User: The target is a heme-binding protein from Pseudomonadales, possibly one domain of it.

Target: MSRSGISLPHIRGGDLPLASAWTAVEAAVAHASREELQVSVAVLDAGGHLLAFARVGGTPWHSINLAIDKARTSVSFALPSSTLGDMIDNASERVRMNLLLRPDIVAMGGAFPLLIDGRLVGAIGVSGASEEEDMGCAMAGCLAISELTEEKNHVSGEEQ

Starting minibinder: EEKLKLRIRKVRVSKDEDGKRVRLVIYVQSLDDKKPYPVFILSSDKSEIYEFIKSLKEKAKENVENFEKTKKDFEKILKELKK

Predicted starting complex, target first:
Amino acid sequence: MSRSGISLPHIRGGDLPLASAWTAVEAAVAHASREELQVSVAVLDAGGHLLAFARVGGTPWHSINLAIDKARTSVSFALPSSTLGDMIDNASERVRMNLLLRPDIVAMGGAFPLLIDGRLVGAIGVSGASEEEDMGCAMAGCLAISELTEEKNHVSGEEQ
Amino acid sequence: EEKLKLRIRKVRVSKDEDGKRVRLVIYVQSLDDKKPYPVFILSSDKSEIYEFIKSLKEKAKENVENFEKTKKDFEKILKELKK
């Protein structure tokens, strides 16, 4: 009889409170406003279900689905969507064709997984501006609620 | 410098396919925006959305100048959620 019993994370969508998802959306939108960008922002739970969304400005309707699909791609692979894109760019033609033909994979920059205490709780995705601008907005949202690996490793702690 | 006044234009509530989650869609009109209008979506358990909107209403009380308009907007959302 298996004592481990844990085959899937038993804490998913419940680990990312709606208020936290909205905070990430707000931070991404605030970043876009400061940069005079018009974007759609989506935050999904670990199961890939939409928790919070904002479309601001004149972004076209296809950016709505792209923001969601970038985030779904990011949470599915537990990687930034740009990182998956880089991996695809460097993959064999066979691998590239098999991934690029999937209708639900969007491996363009603009999405990051959301981690709390090292656990994947969701993803944020942004679309509507350039790839780099989308990534900047998504990063701002990610930083608002996620722990940074670099900041966690900065434990010098010395008072001078 | 823009004093952006946001006003809820339309609220729609629907249930997700499994019936346990609620999707709240808020269409917002900006006095400075002509088109397209901002859209906000929240999708979660009905009780979580309800409590979140209530918390926003309480925070809005701190902005006395816009409180009555904001209160009306939040009450509209809460009313739609209870249907």

All structures and outcomes here are computed, and none is measured.

Were the binder to carry R21->Y/I49->D, how would it fare?

Reply: Likely worse than the starting design, which stays the running best. Binder R21 only grazes target D45, L50 and L51, while binder I49 packs against target L18. The variant has no reliable pose. Placing a charge beside that leucine may be costly, though the two mutations are not separated.

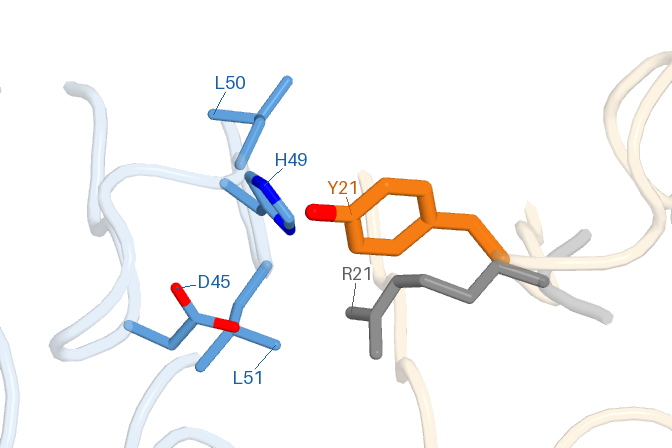
R21->Y overlaid on the earlier pose near target D45, H49, L50 and L51, with old side chains gray, new ones orange and target residues blue. Only one of the repeated predictions is pictured each time, with dashes for its possible hydrogen bonds; a bond that most other predictions lack is treated as absent in the text.

User: Would the binder bind better or worse after E65->Y?

Reply: Better, by prediction, so this becomes the running best. The loop glutamate has no steady contact, whereas the tyrosine hydrogen-bonds to target W22 and E26, probably helped by its reach and a hydroxyl that can both donate and accept. Elsewhere, binder E2, L4 and I26 gain contacts with target R34, A30 and W22 respectively, while binder P36 and S43 lose some.

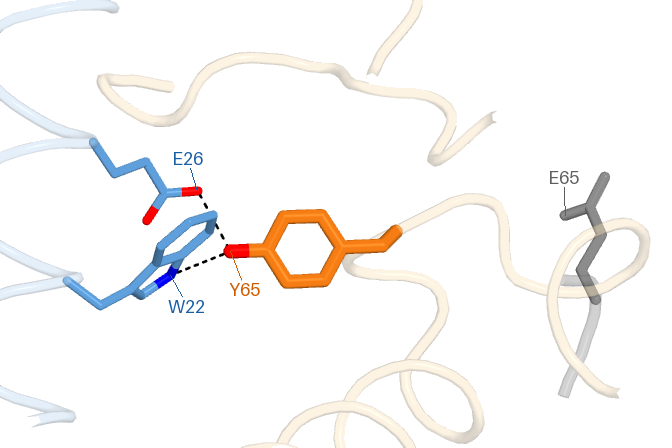
E65->Y beside target W22 and E26.

User: Is it correct to say that P36->Y outperforms the running best?

Reply: No, it is predicted to underperform by a wide margin. Binder P36, in the third strand, rests on target V56 and G57, and with tyrosine no clear pose emerges. The larger ring may fit poorly in this version of the binder.

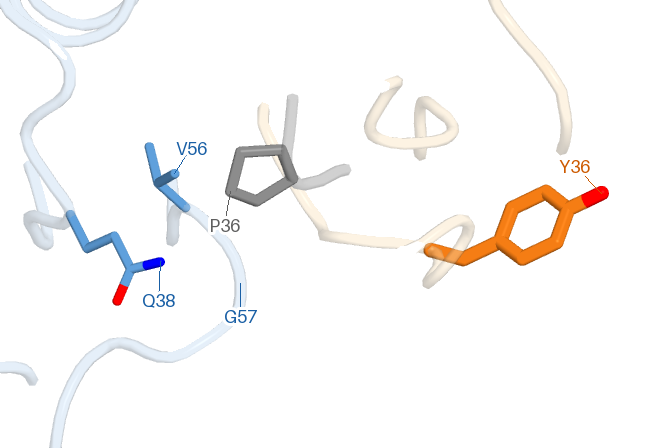
P36->Y near target Q38, V56 and G57.

User: Imagine a version differing from the running best only by S43->L/I49->L. How would its affinity compare?

Reply: Its predicted affinity is far lower. Binder S43 pairs its backbone with target L51, and binder I49 touches target L18. The variant cannot be placed with confidence, and those contacts do not show which leucine is responsible.

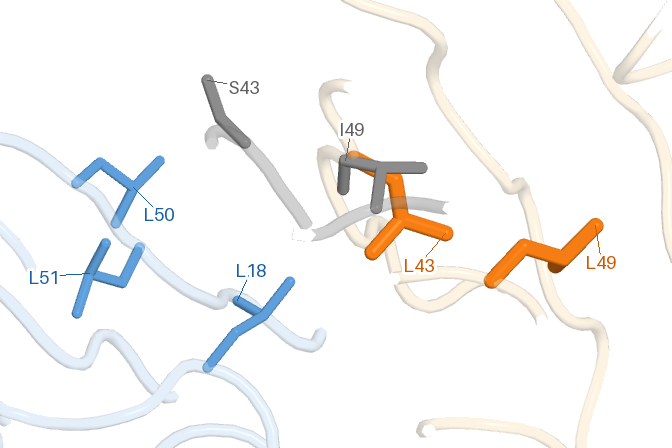
S43->L/I49->L near target L18, L50 and L51.

User: How would the binder fare with I41->M/L42->M/E48->L?

Reply: Likely far worse, with no dependable pose. Binder I41 pairs with and packs against target F53, and binder L42 sits against target L18, W22 and A52. Methionines are more flexible, and leucine cannot make the hydrogen bond from binder E48 to the backbone of target L18. Any of these could matter.

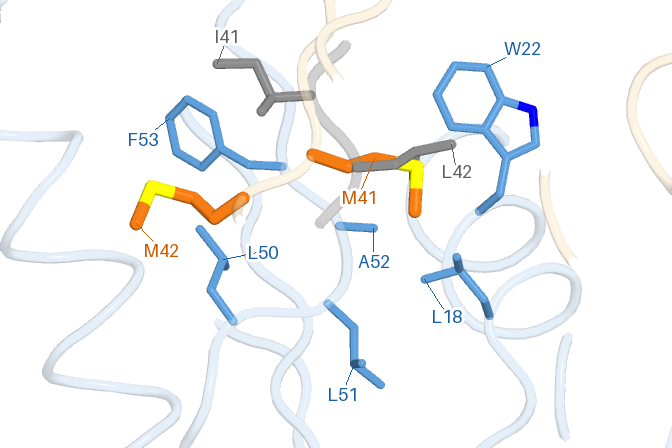
I41->M/L42->M among target L18, W22 and L50 through F53.

User: Better or worse after E2->Q/L42->I/S43->L?

Reply: Much worse in the prediction, and the pose is uncertain. Binder E2 and S43 bond through their backbones to target R34 and L51, which the new residues could also do in principle. Isoleucine branches earlier than binder L42 and may fit its hydrophobic patch less well, but it is not tried alone.

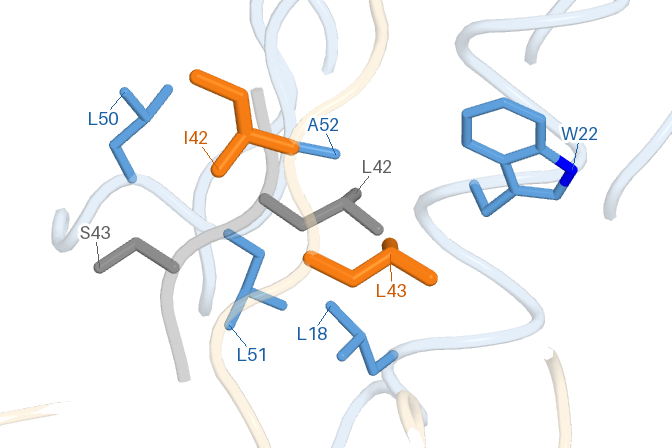
L42->I/S43->L near target L18, W22, L50, L51 and A52.

User: Does R21->F/K35->T/Y37->K outperform the running best?

Reply: No, it is predicted to fall far short. Binder R21 makes little contact, K35 hydrogen-bonds to the side chain and backbone of target S33, and binder Y37 pairs with target G57. No trustworthy pose remains. Threonine may lack the lysine's reach, though the blame cannot be assigned.

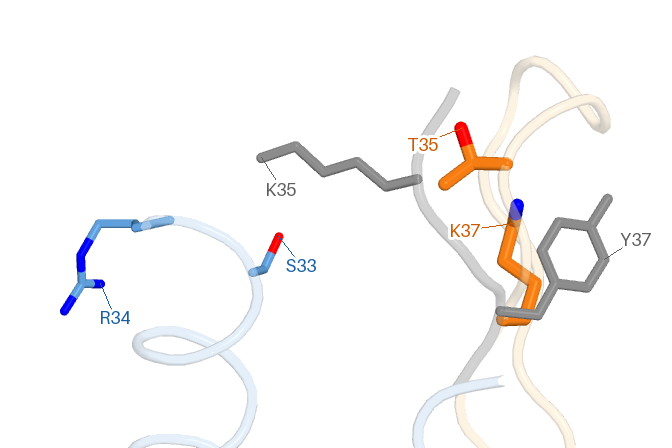
K35->T/Y37->K near target S33 and R34.

User: Imagine S43->F as the only difference. How would affinity compare?

Reply: It is expected to be far lower, with no settled pose. Phenylalanine could in principle keep the serine's backbone bond to target L51, so that contact does not explain the drop.

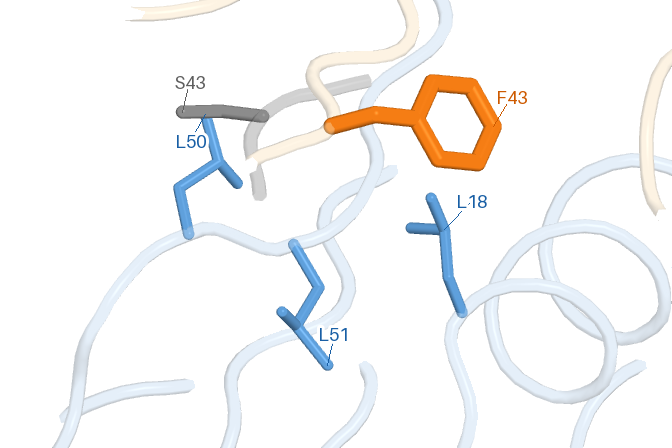
S43->F near target L18, L50 and L51.

User: Were the binder to carry Y37->L/F52->Y, how would it fare?

Reply: Likely far worse. Binder Y37 pairs with target G57, and F52, on the binder's first helix, lies against target L18, A19 and W22. The variant's placement is unreliable. A hydroxyl may be unwelcome on that nonpolar surface, although Y37->L could also contribute.

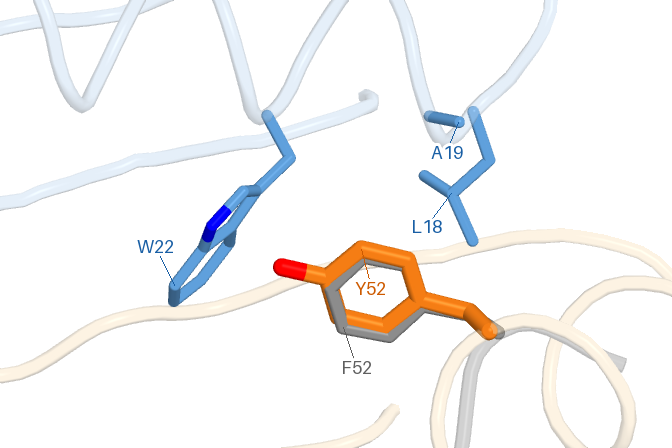
F52->Y beside target L18, A19 and W22.

User: Would it bind better or worse after E2->R/L4->N?

Reply: Worse, according to the prediction. Binder E2 loses its backbone bond to target R34, and binder L4 its packing on target A30, with neither replacement making steady contact. Binder Y37 also stops pairing with target G57. Polar asparagine is plausibly a poor partner for alanine's methyl group.

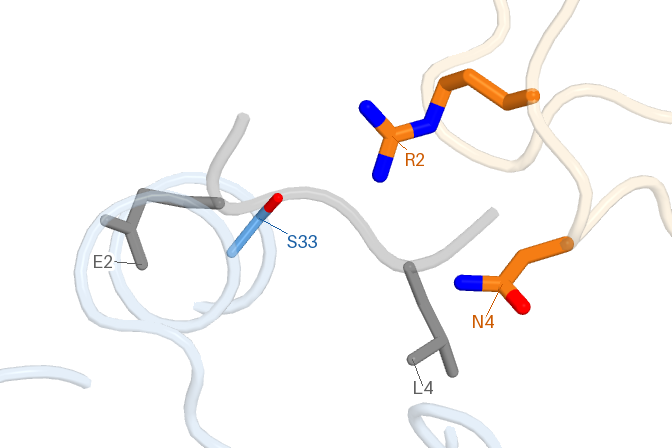
E2->R/L4->N near target S33.

User: Is it correct that I41->Q/L42->H/I49->Y beats the running best?

Reply: No, its computed binding is far weaker, and it finds no convincing pose. Binder I41 covers target F53, binder L42 meets target L18, W22 and A52, and binder I49 also touches L18. All three become more polar, which probably suits these hydrophobic partners badly.

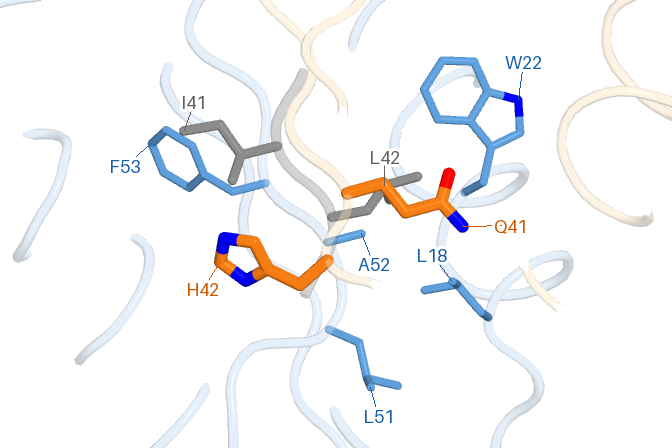
I41->Q/L42->H near target L18, W22, L51, A52 and F53.

User: Imagine a version with E2->R/R21->K/I49->E. How would its affinity compare?

Reply: Predicted affinity is far lower, with the pose unresolved. Binder E2 bonds to target R34 through its backbone, and binder R21 only skims target H49 to L51. Binder I49 again turns acidic beside target L18, a reasonable but unproven suspect.

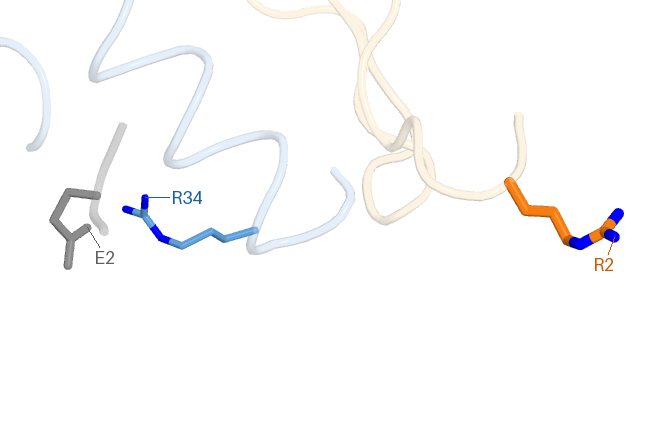
E2->R near target R34.

User: How would L4->S/I26->V/K35->Y fare?

Reply: Likely far worse, without a credible pose. Binder L4 and I26 pack against target A30 and W22, and both shrink, while the lysine that bonds to target S33 is replaced. Reduced packing is one possible cause.

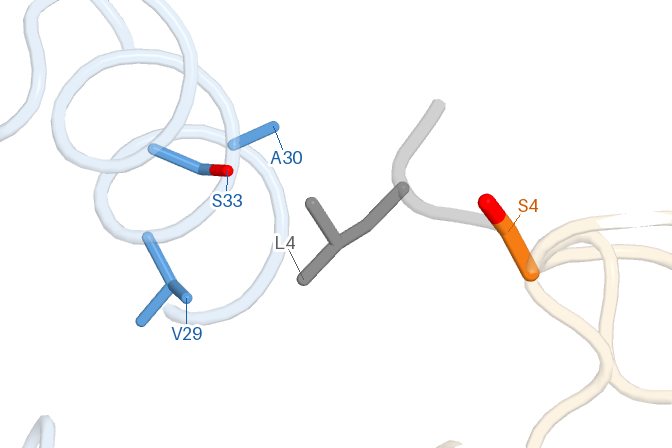
L4->S near target V29, A30 and S33.

User: Better or worse after E48->N?

Reply: Much worse, the prediction says, and the binder is no longer reliably placed. Binder E48 both packs against target L18 and hydrogen-bonds to its backbone. Asparagine is shorter and neutral, so this lone change suggests that the glutamate's reach or charge matters.

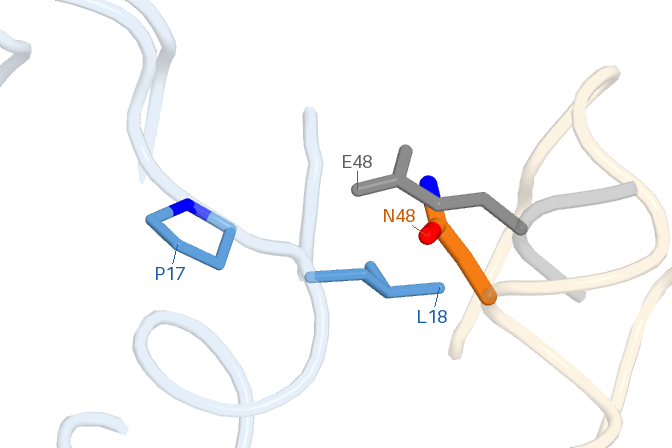
E48->N near target P17 and L18.

User: Does V39->T/I41->Y outperform the running best?

Reply: Yes, it is predicted to, and it becomes the running best. Binder positions 39 and 41 keep their backbone pairing with target R55 and F53. Threonine retains valine's strand-friendly branching, and tyrosine offers F53 an aromatic partner, which may help. The contacts show no clear gain, however: binder Y37 loses target G57, binder F52 loses target A19, and binder E1 approaches the like-charged target E147.

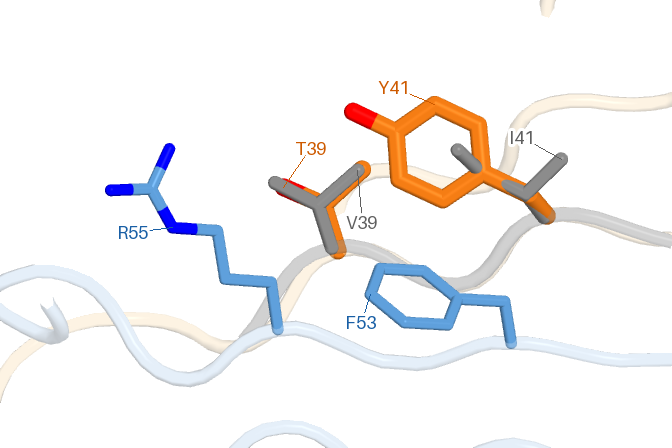
V39->T/I41->Y beside target F53 and R55.

User: Imagine adding E2->R/P38->I/S43->F. How would affinity compare?

Reply: Predicted affinity is higher, making this the running best. Binder F43 keeps the backbone bond to target L51 and adds packing on L50. Binder I38 touches target V29 as the proline did, and position 2 makes only faint contact before and after. Binder R21 now bonds to the backbone of target L50, binder Y37 regains target G57, and binder E1 leaves target E147.

Since S43->F fared badly alone, its effect seems to depend on the surrounding sequence. Replacing proline may let the strand settle, but no variant isolates that.

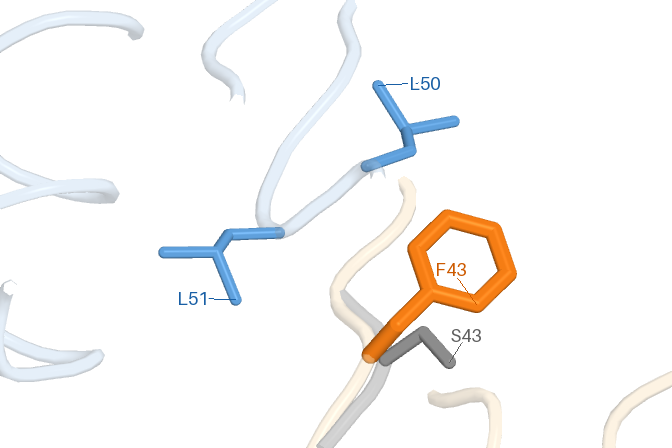
S43->F beside target L50 and L51.

User: Were the binder to carry R2->E/P36->Y/D73->Q, how would it fare?

Reply: Likely better, and it takes over as the running best. The restored binder E2 bonds through its backbone to target R34, while position 73 makes no steady contact either way. Where proline touched target V56 and G57, binder Y36 packs against target S33 and V56 and hydrogen-bonds to the backbones of target S33 and L37. In exchange, binder L6, K35 and F40 each lose a contact, and binder E1 is again near target E147.

P36->Y was unfavorable earlier, so the altered strand may now accommodate it, though the credit is shared among three mutations.

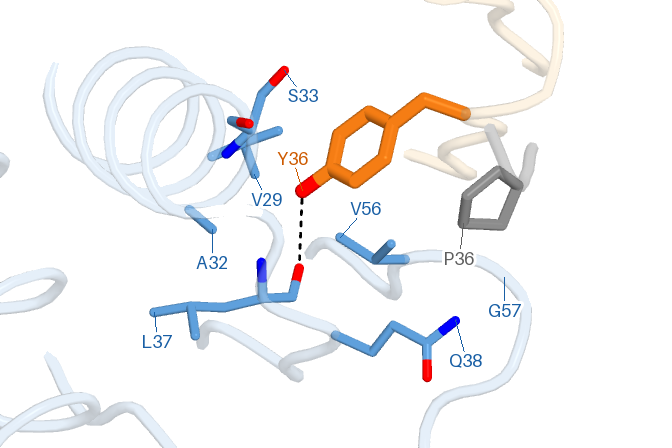
P36->Y among target V29, A32, S33, L37, Q38, V56 and G57.

User: Which design is best overall, and what does this target want?

Reply: The latest running best, predicted to bind far better than the start and with a confidently modelled interface. It carries P36->Y/P38->I/V39->T/I41->Y/S43->F/E65->Y/D73->Q.

Final sequence: EEKLKLRIRKVRVSKDEDGKRVRLVIYVQSLDDKKYYITFYLFSDKSEIYEFIKSLKEKAKENVYNFEKTKKQFEKILKELKK

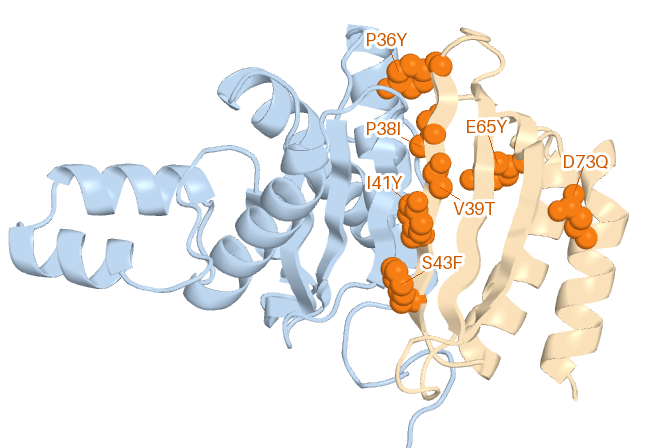
The whole final complex, with the target pale blue, the binder pale orange and side chains that differ from the start as orange spheres.

The predictions favor a binder strand whose positions 37, 39, 41 and 43 pair backbones with target G57, R55, F53 and L51. Aromatic side chains at binder 41 and 43 cover target F53 and L50. Around target L18 and W22, they favor hydrophobic binder residues I26, F40, L42 and F52, with binder L4 and I38 against target V29.

Polar anchors come from binder E48 reaching the backbone of target L18, binder Y65 bonding to target W22 and E26, and binder Y36 bonding to the backbones of target S33 and L37.

The predictions disfavor shortening binder E48 to asparagine and, less certainly because the mutations come in groups, replacing binder L42 or I49 or making L4 or F52 more polar. Large rings at binder 36 and 43 are unfavorable when introduced alone into the earlier strand, and are favored only alongside other changes.